# Side-chain replacements in a minibinder against beta-2-microglobulin

The target was beta-2-microglobulin from Rostroraja eglanteria.

Target sequence: SPPQVVVYTYKPVVHGEKNTLLCHAKEFNPPNVELQLFEDGNVFSQANQTDLSFESNWKFKLTKFIELIPREDVEYSCHVMYMGKTSIYKLESF

Starting binder sequence: GVENLSPPAKAVHAGMRARVRAARAKGPLTMDDLQEIIDYFRPQLDKLSDADNAILRKLLEKAYN

Here is the predicted structure of the unmutated complex.
Amino acid sequence: SPPQVVVYTYKPVVHGEKNTLLCHAKEFNPPNVELQLFEDGNVFSQANQTDLSFESNWKFKLTKFIELIPREDVEYSCHVMYMGKTSIYKLESF
Amino acid sequence: GVENLSPPAKAVHAGMRARVRAARAKGPLTMDDLQEIIDYFRPQLDKLSDADNAILRKLLEKAYN
Repeated sequence: SPPQVVVYTYKPVVHGEKNTLLCHAKEFNPPNVELQLFEDGNVFSQANQTDLSFESNWKFKLTKFIELIPREDVEYSCHVMYMGKTSIYKLESF
Repeated sequence: GVENLSPPAKAVHAGMRARVRAARAKGPLTMDDLQEIIDYFRPQLDKLSDADNAILRKLLEKAYN
């Protein structure tokens, strides 16, 4: 089962104001996944990751997150490598 | 914890524990190790209660992390 992925910020984006970018991957099995957070084409090398954990059906969940100050006119995304494929999930505007 | 498992879940726990220990003898526990352990015990896990499965999930999470 491939991961179901959501990308969002902890609170509404106000440019210049601290926030947290999160990428949740859930309902996946096998657990071998890599999550990376990006600003345009640049990876956030210092992003944090939660412990790998289980959902009630023995499928996995994992979250990658970073504190940042959102910039104007850039795109935030989560790149998810799973089973030899990379999928890109973009942060959507309100 | 383990003390709250039903007898069949205690047997699964013992088997999982043995496999975790065997995997750790070769190096840190990997995601592939987790998959193999879960898949091996899946028929038994499917027959266990939600409460038993919740305990086993937390124990295995703790072992990995």

All structures and binding effects were predicted by a model, and experiments might give different results.

Design 1. R57F came out behind the starting binder in the prediction. In helix 3, Arg57 had lain against target Phe54, Ser56 and Trp58 and hydrogen-bonded to the backbone of target Glu55 and Ser56. A phenyl ring cannot make those bonds, which may explain why the new binder could not be placed reliably. The starting binder remained the parent, the best design so far.

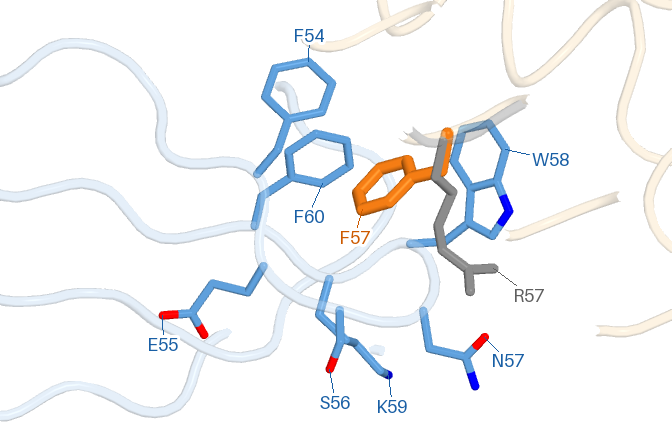
R57F near target Phe54, Glu55, Ser56 and Trp58, with the old binder overlaid on the new pose, the old side chain gray, the new one orange and target residues blue. Throughout, dashed lines are the polar contacts of just the one model drawn; the discussion ignores those that don't recur across predictions.

Design 2. N53H left predicted affinity about the same. Histidine preserved the hydrogen bond from this helix 3 position to target Trp58 and also rested against that residue, while binder Leu34 reached target Phe60. The added contacts brought no clear benefit, and Asn53 was retained.

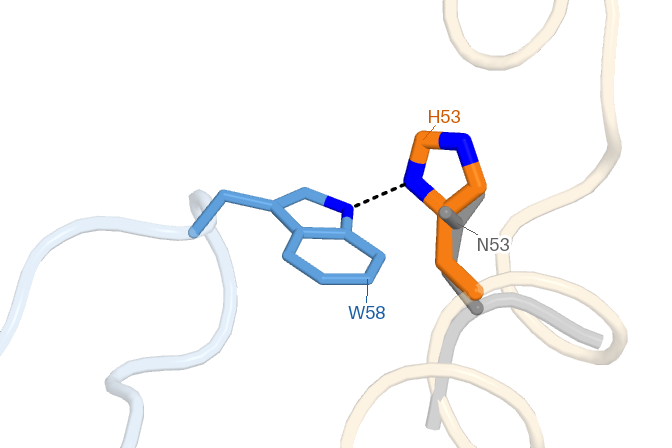
N53H beside target Trp58.

Design 3. P28K+L45I was predicted to boost binding and became the parent. Binder loop position 28 had no lasting target contact as proline or lysine. In helix 2, Ile45 met target Trp58 as leucine had, and new packing appeared between binder Leu34 and target Phe60 and between binder Asn53 and target Trp58. This comparison alone could not separate the two replacements.

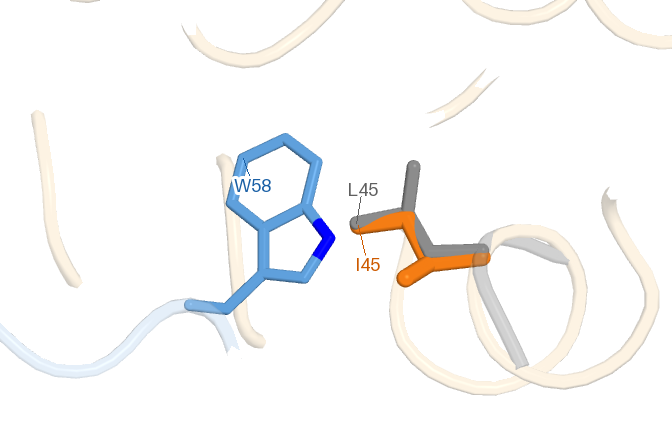
L45I beside target Trp58.

Design 4. Predicted affinity decreased with L60Y, and the replacement was dropped. Leu60 in helix 3 had touched target Phe54, and tyrosine reached Trp58 as well. However, helix 2 lost contacts with target Pro30 and Phe60, along with the hydrogen bond from binder Asp32 to target Asn32. The larger ring may have unseated the neighboring helix.

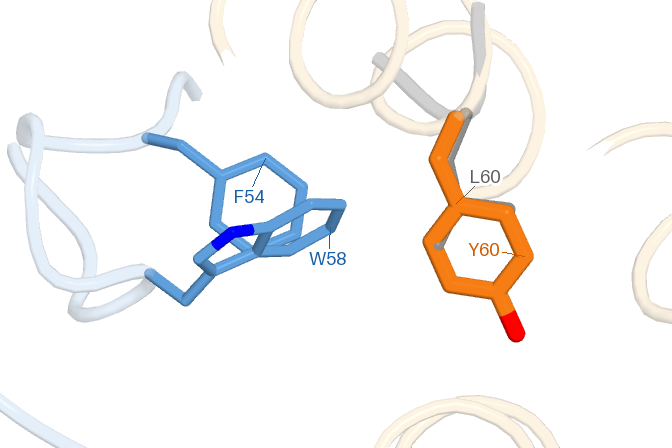
L60Y with target Phe54 and Trp58.

Design 5. The reversion I45L came out behind in the prediction. Leucine still touched target Trp58, but both packing contacts gained in design 3 disappeared, as did the bond from binder Asp32 to target Asn32. Because Lys28 was unchanged, this isolated a benefit of Ile45, which was kept. Branching nearer the backbone may fit better beside the tryptophan ring.

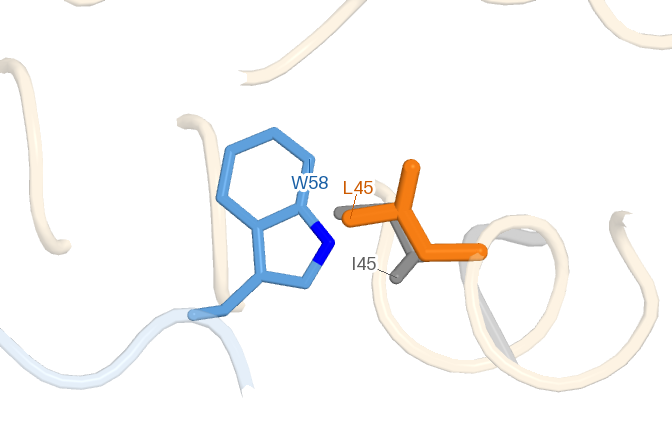
I45L next to target Trp58.

Design 6. L60F was predicted to diminish binding greatly. Like tyrosine, phenylalanine added target Trp58 to leucine's contact with Phe54. Binder Arg57 lost its bond to the backbone of target Ser56, and binder Ile38 left target Phe60. Both aromatic replacements had now fallen behind, suggesting that ring bulk was the difficulty, and Leu60 stayed.

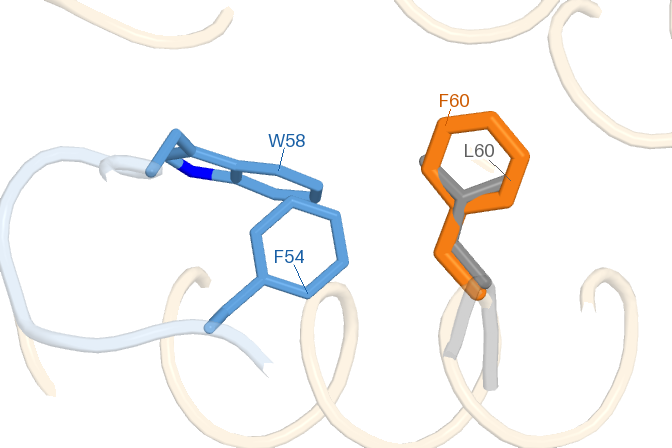
L60F with target Phe54 and Trp58.

Design 7. With E61H, predicted affinity decreased sharply, so the parent stood. Glu61 in helix 3 had rested on target Ser53 and Phe54 and hydrogen-bonded to the Phe54 backbone. The histidine design had no dependable bound arrangement. A carboxylate on a flexible side chain probably suits this exposed strand backbone better than an imidazole ring does.

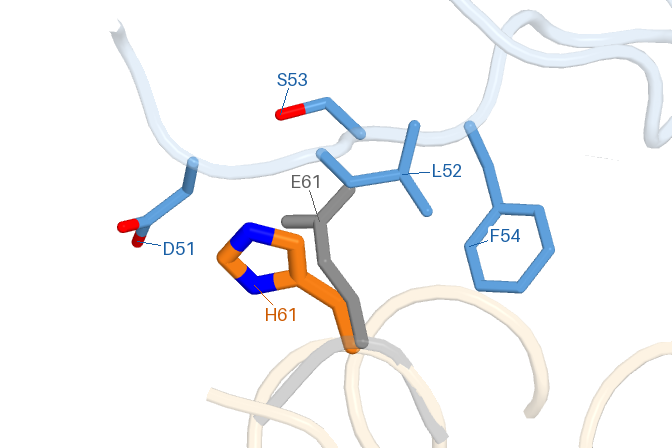
E61H near target Asp51, Leu52, Ser53 and Phe54.

Design 8. Q35I fell slightly behind in the prediction and was not kept. Gln35 in helix 2 had covered target Pro30 and Pro31, whereas isoleucine reached only Pro31. The nearby bond from binder Asp32 to target Asn32 also vanished. A longer, polar side chain may be a better match for this target loop.

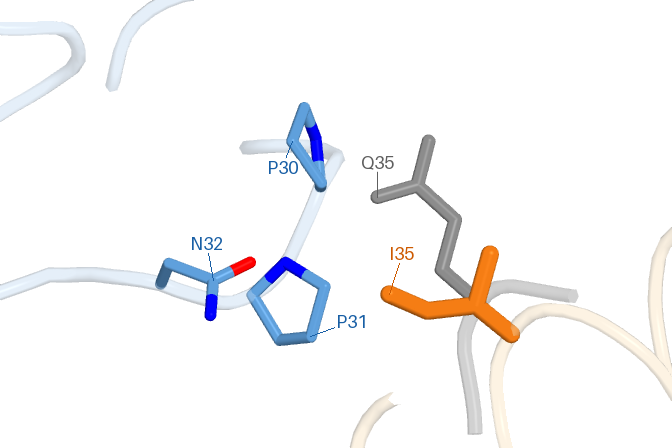
Q35I beside target Pro30, Pro31 and Asn32.

Design 9. D32T+N53G produced a large decrease in predicted affinity and was discarded. Binder Asp32 and Asn53 had hydrogen-bonded to target Asn32 and Trp58, respectively, and without them the binder's placement was uncertain. Glycine removes the side chain and tends to destabilize helices, while threonine removes a charge, so either replacement could have contributed.

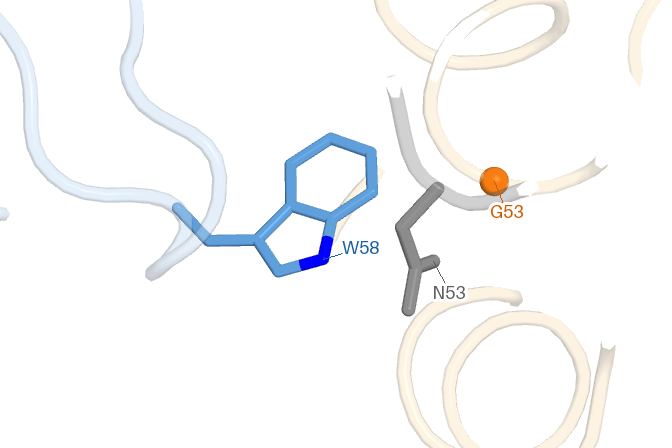
N53G near target Trp58.

Design 10. A11E+I45L was predicted to diminish binding, leaving the parent in place. Position 11 in helix 1 made no persistent target contact in either form. Leu45 still met target Trp58, but helix 2 lost contacts with target Pro30, Asn32 and Phe60 while gaining others with Asn29 and Phe54. The outcome resembled that of I45L alone, so no separate effect could be assigned to Glu11.

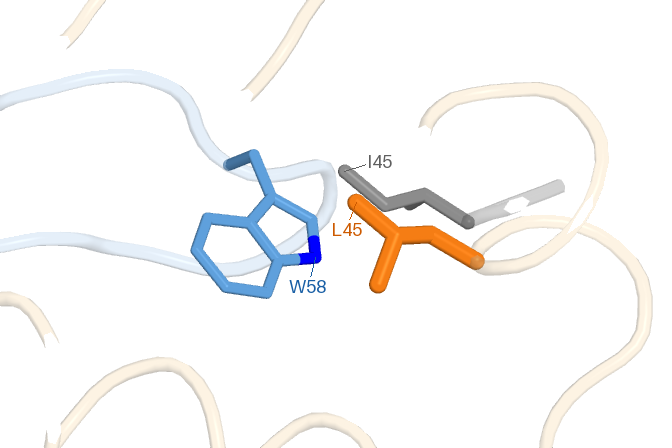
I45L against target Trp58.

Design 11. Predicted affinity decreased with I45W+N65V, and neither replacement was retained. At the binder's C terminus, valine kept the contact with target Asp51 but lost asparagine's hydrogen bond to the backbone of target Leu52. Trp45 still touched target Trp58, while binder Ile38 no longer did. The missing bond or crowding by the larger ring may have outweighed new bonds from binder Arg42 and Tyr64 to the target backbone.

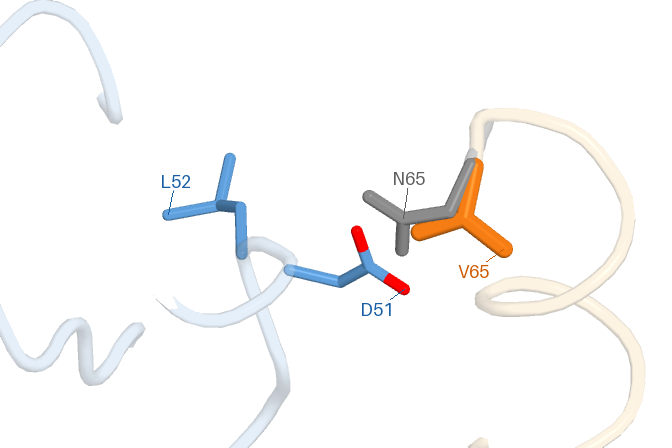
N65V with target Asp51 and Leu52.

Design 12. P7K+Y64F came out about level with the parent in the prediction and was not adopted. Neither residue at position 7 in helix 1 engaged the target steadily. In helix 3, Phe64 lay against target Leu52 just as tyrosine had, suggesting that this nonpolar contact did not need the hydroxyl.

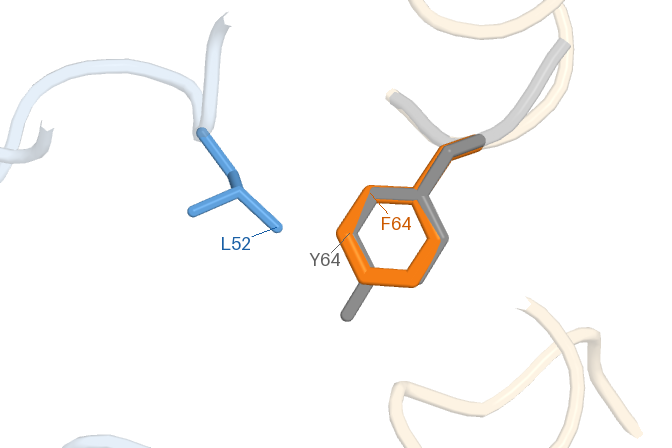
Y64F beside target Leu52.

Design 13. Q35F+N53I came out far behind in the prediction and was set aside. Binder Gln35 had contacted target Pro30 and Pro31, and binder Asn53 had both touched and hydrogen-bonded to target Trp58. With two hydrophobic side chains in their place, no reliable complex emerged. Lost polarity or poor fit at either site could have been responsible.

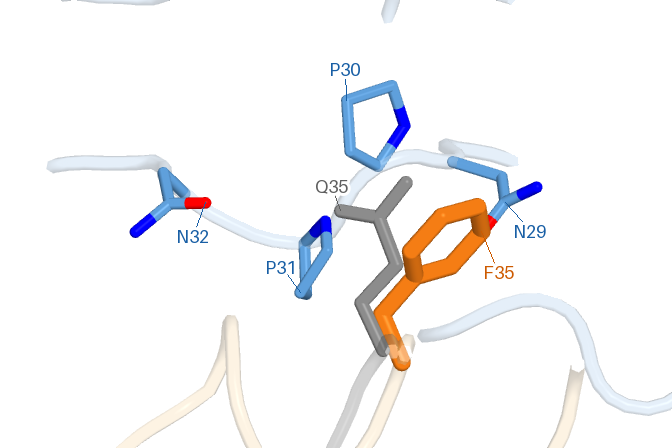
Q35F near target Asn29, Pro30, Pro31 and Asn32.

Design 14. For R24K+I45L, predicted affinity decreased, and the parent was kept. Position 24 in helix 1 stayed positively charged and without regular target contact. Leu45 remained on target Trp58, but the packing gained in design 3 was lost, as was the bond from binder Arg57 to the backbone of target Ser56. Given design 5, the return to leucine was the likely cause.

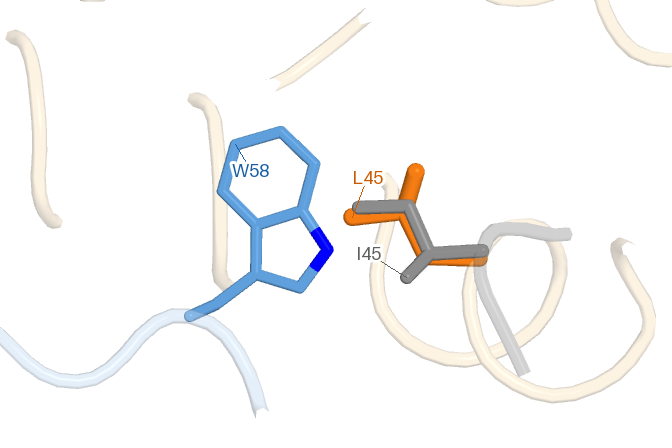
I45L alongside target Trp58.

Design 15. Predicted affinity increased with L59F+K62R, which became the parent. Neither helix 3 position contacted the target consistently before or after. Elsewhere, binder Gln35 gained a hydrogen bond to target Asn29, and binder Leu60 reached target Trp58. An indirect effect on the seating of the helices was possible, but both contacts had also appeared in designs that fell behind, so they did not explain the gain by themselves.

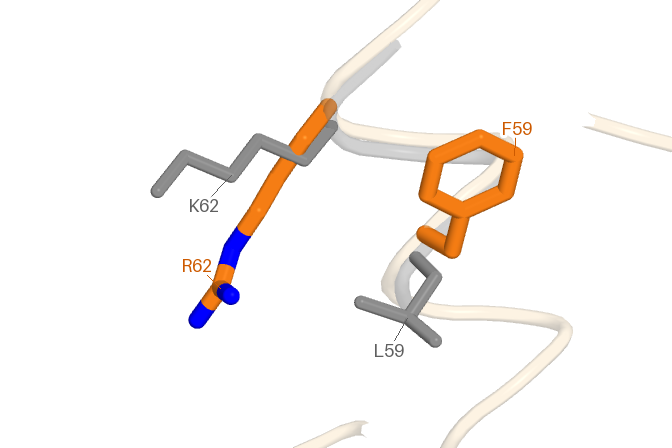
L59F+K62R, with no target residue near enough to be drawn.

Design 16. I38V+R57I was predicted to diminish binding severely and was rejected. In helix 2, the smaller Val38 kept target Phe54 and Trp58 but no longer reached Phe60. Ile57 retained all of arginine's packing partners but could not bond to the backbone of target Ser56. Binder Gln35 also lost its hold on target Asn29, Pro30 and Pro31. Both reduced nonpolar coverage and the missing bond may have mattered.

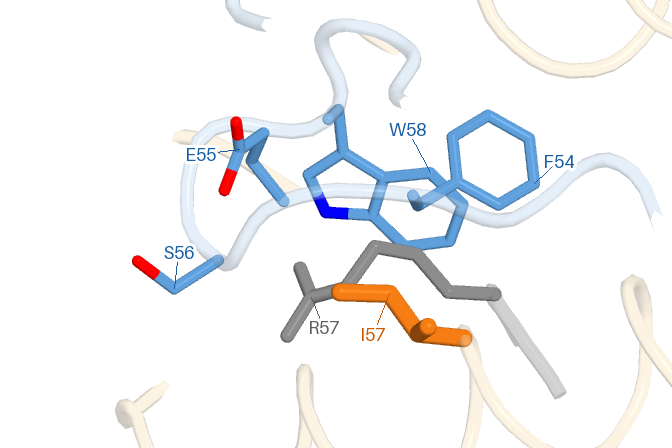
R57I with target Phe54, Glu55, Ser56 and Trp58.

Design 17. D32S+R57N finished far behind the parent in the prediction and was dropped. Binder Ser32 lacked aspartate's hydrogen bond to target Asn32. Binder Asn57 still touched target Phe54 and Trp58 but lost both packing and bonding with Ser56. Although polar, the new side chains were probably too short to span these gaps; their individual costs were unresolved.

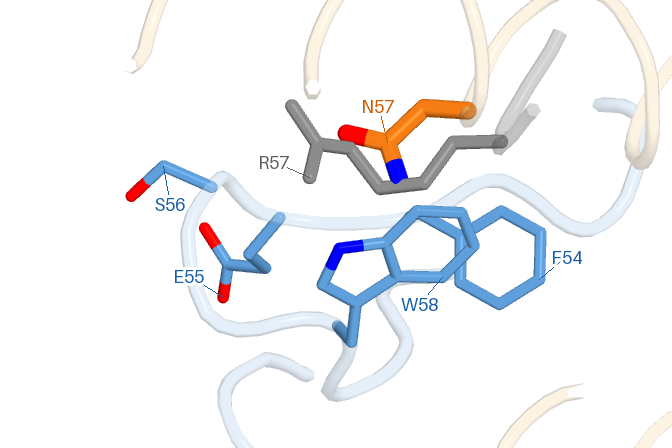
R57N with target Phe54, Glu55, Ser56 and Trp58.

Design 18. M31L came out slightly ahead in the prediction and was carried forward. Leucine in helix 2 sat against target Pro31 and Asn32, as methionine had. The contacts did not account for the small gain, though a less flexible side chain may cost less to fix in place.

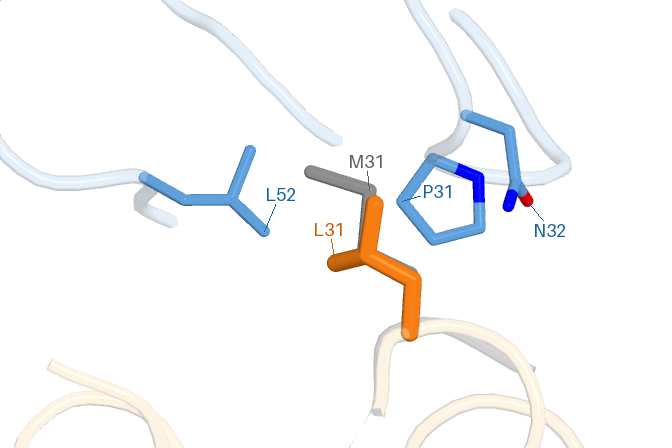
M31L near target Pro31, Asn32 and Leu52.

Design 18 was the best overall. It carried P28K+M31L+L45I+L59F+K62R, had a confidently modelled interface and came out far ahead of the starting binder in the prediction.

Final binder sequence: GVENLSPPAKAVHAGMRARVRAARAKGKLTLDDLQEIIDYFRPQIDKLSDADNAILRKFLERAYN

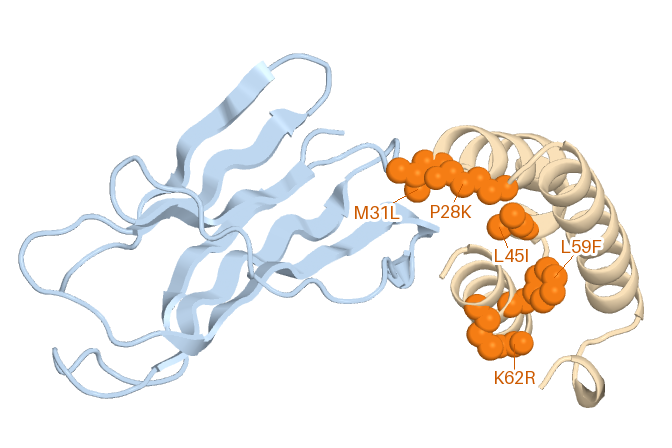
The final complex, with the target pale blue, the binder pale orange and side chains that differ from the start as orange spheres.

The predictions favored a binder that covered target Phe54, Trp58 and Phe60 with aliphatic side chains from two helices: Leu34, Ile38, Ile45, Leu56 and Leu60. Shape appeared to matter, since isoleucine outperformed leucine at binder position 45 and leucine outperformed both aromatic residues tried at 60. Against the target loop from Asn29 to Asn32, binder Leu31 and Gln35 were each slightly preferred. Tyrosine and phenylalanine seemed equally suitable at binder position 64, over target Leu52, and the binder pair Phe59 and Arg62 helped without steady contact of its own.

Around this nonpolar center, the predictions favored side chains able to hydrogen-bond to the target backbone, most clearly binder Arg57 to Ser56 and binder Glu61 to Phe54. Support for the bond from binder Asn65 to target Leu52 came only from a paired replacement. The case for binder Asp32 and for a polar residue at 53, either asparagine or histidine, also rested largely on pairs, and their hydrogen bonds were absent from the final model. On these predictions, the changes to avoid were removing the backbone-binding side chains, placing an aromatic ring at binder position 60 and returning position 45 to leucine.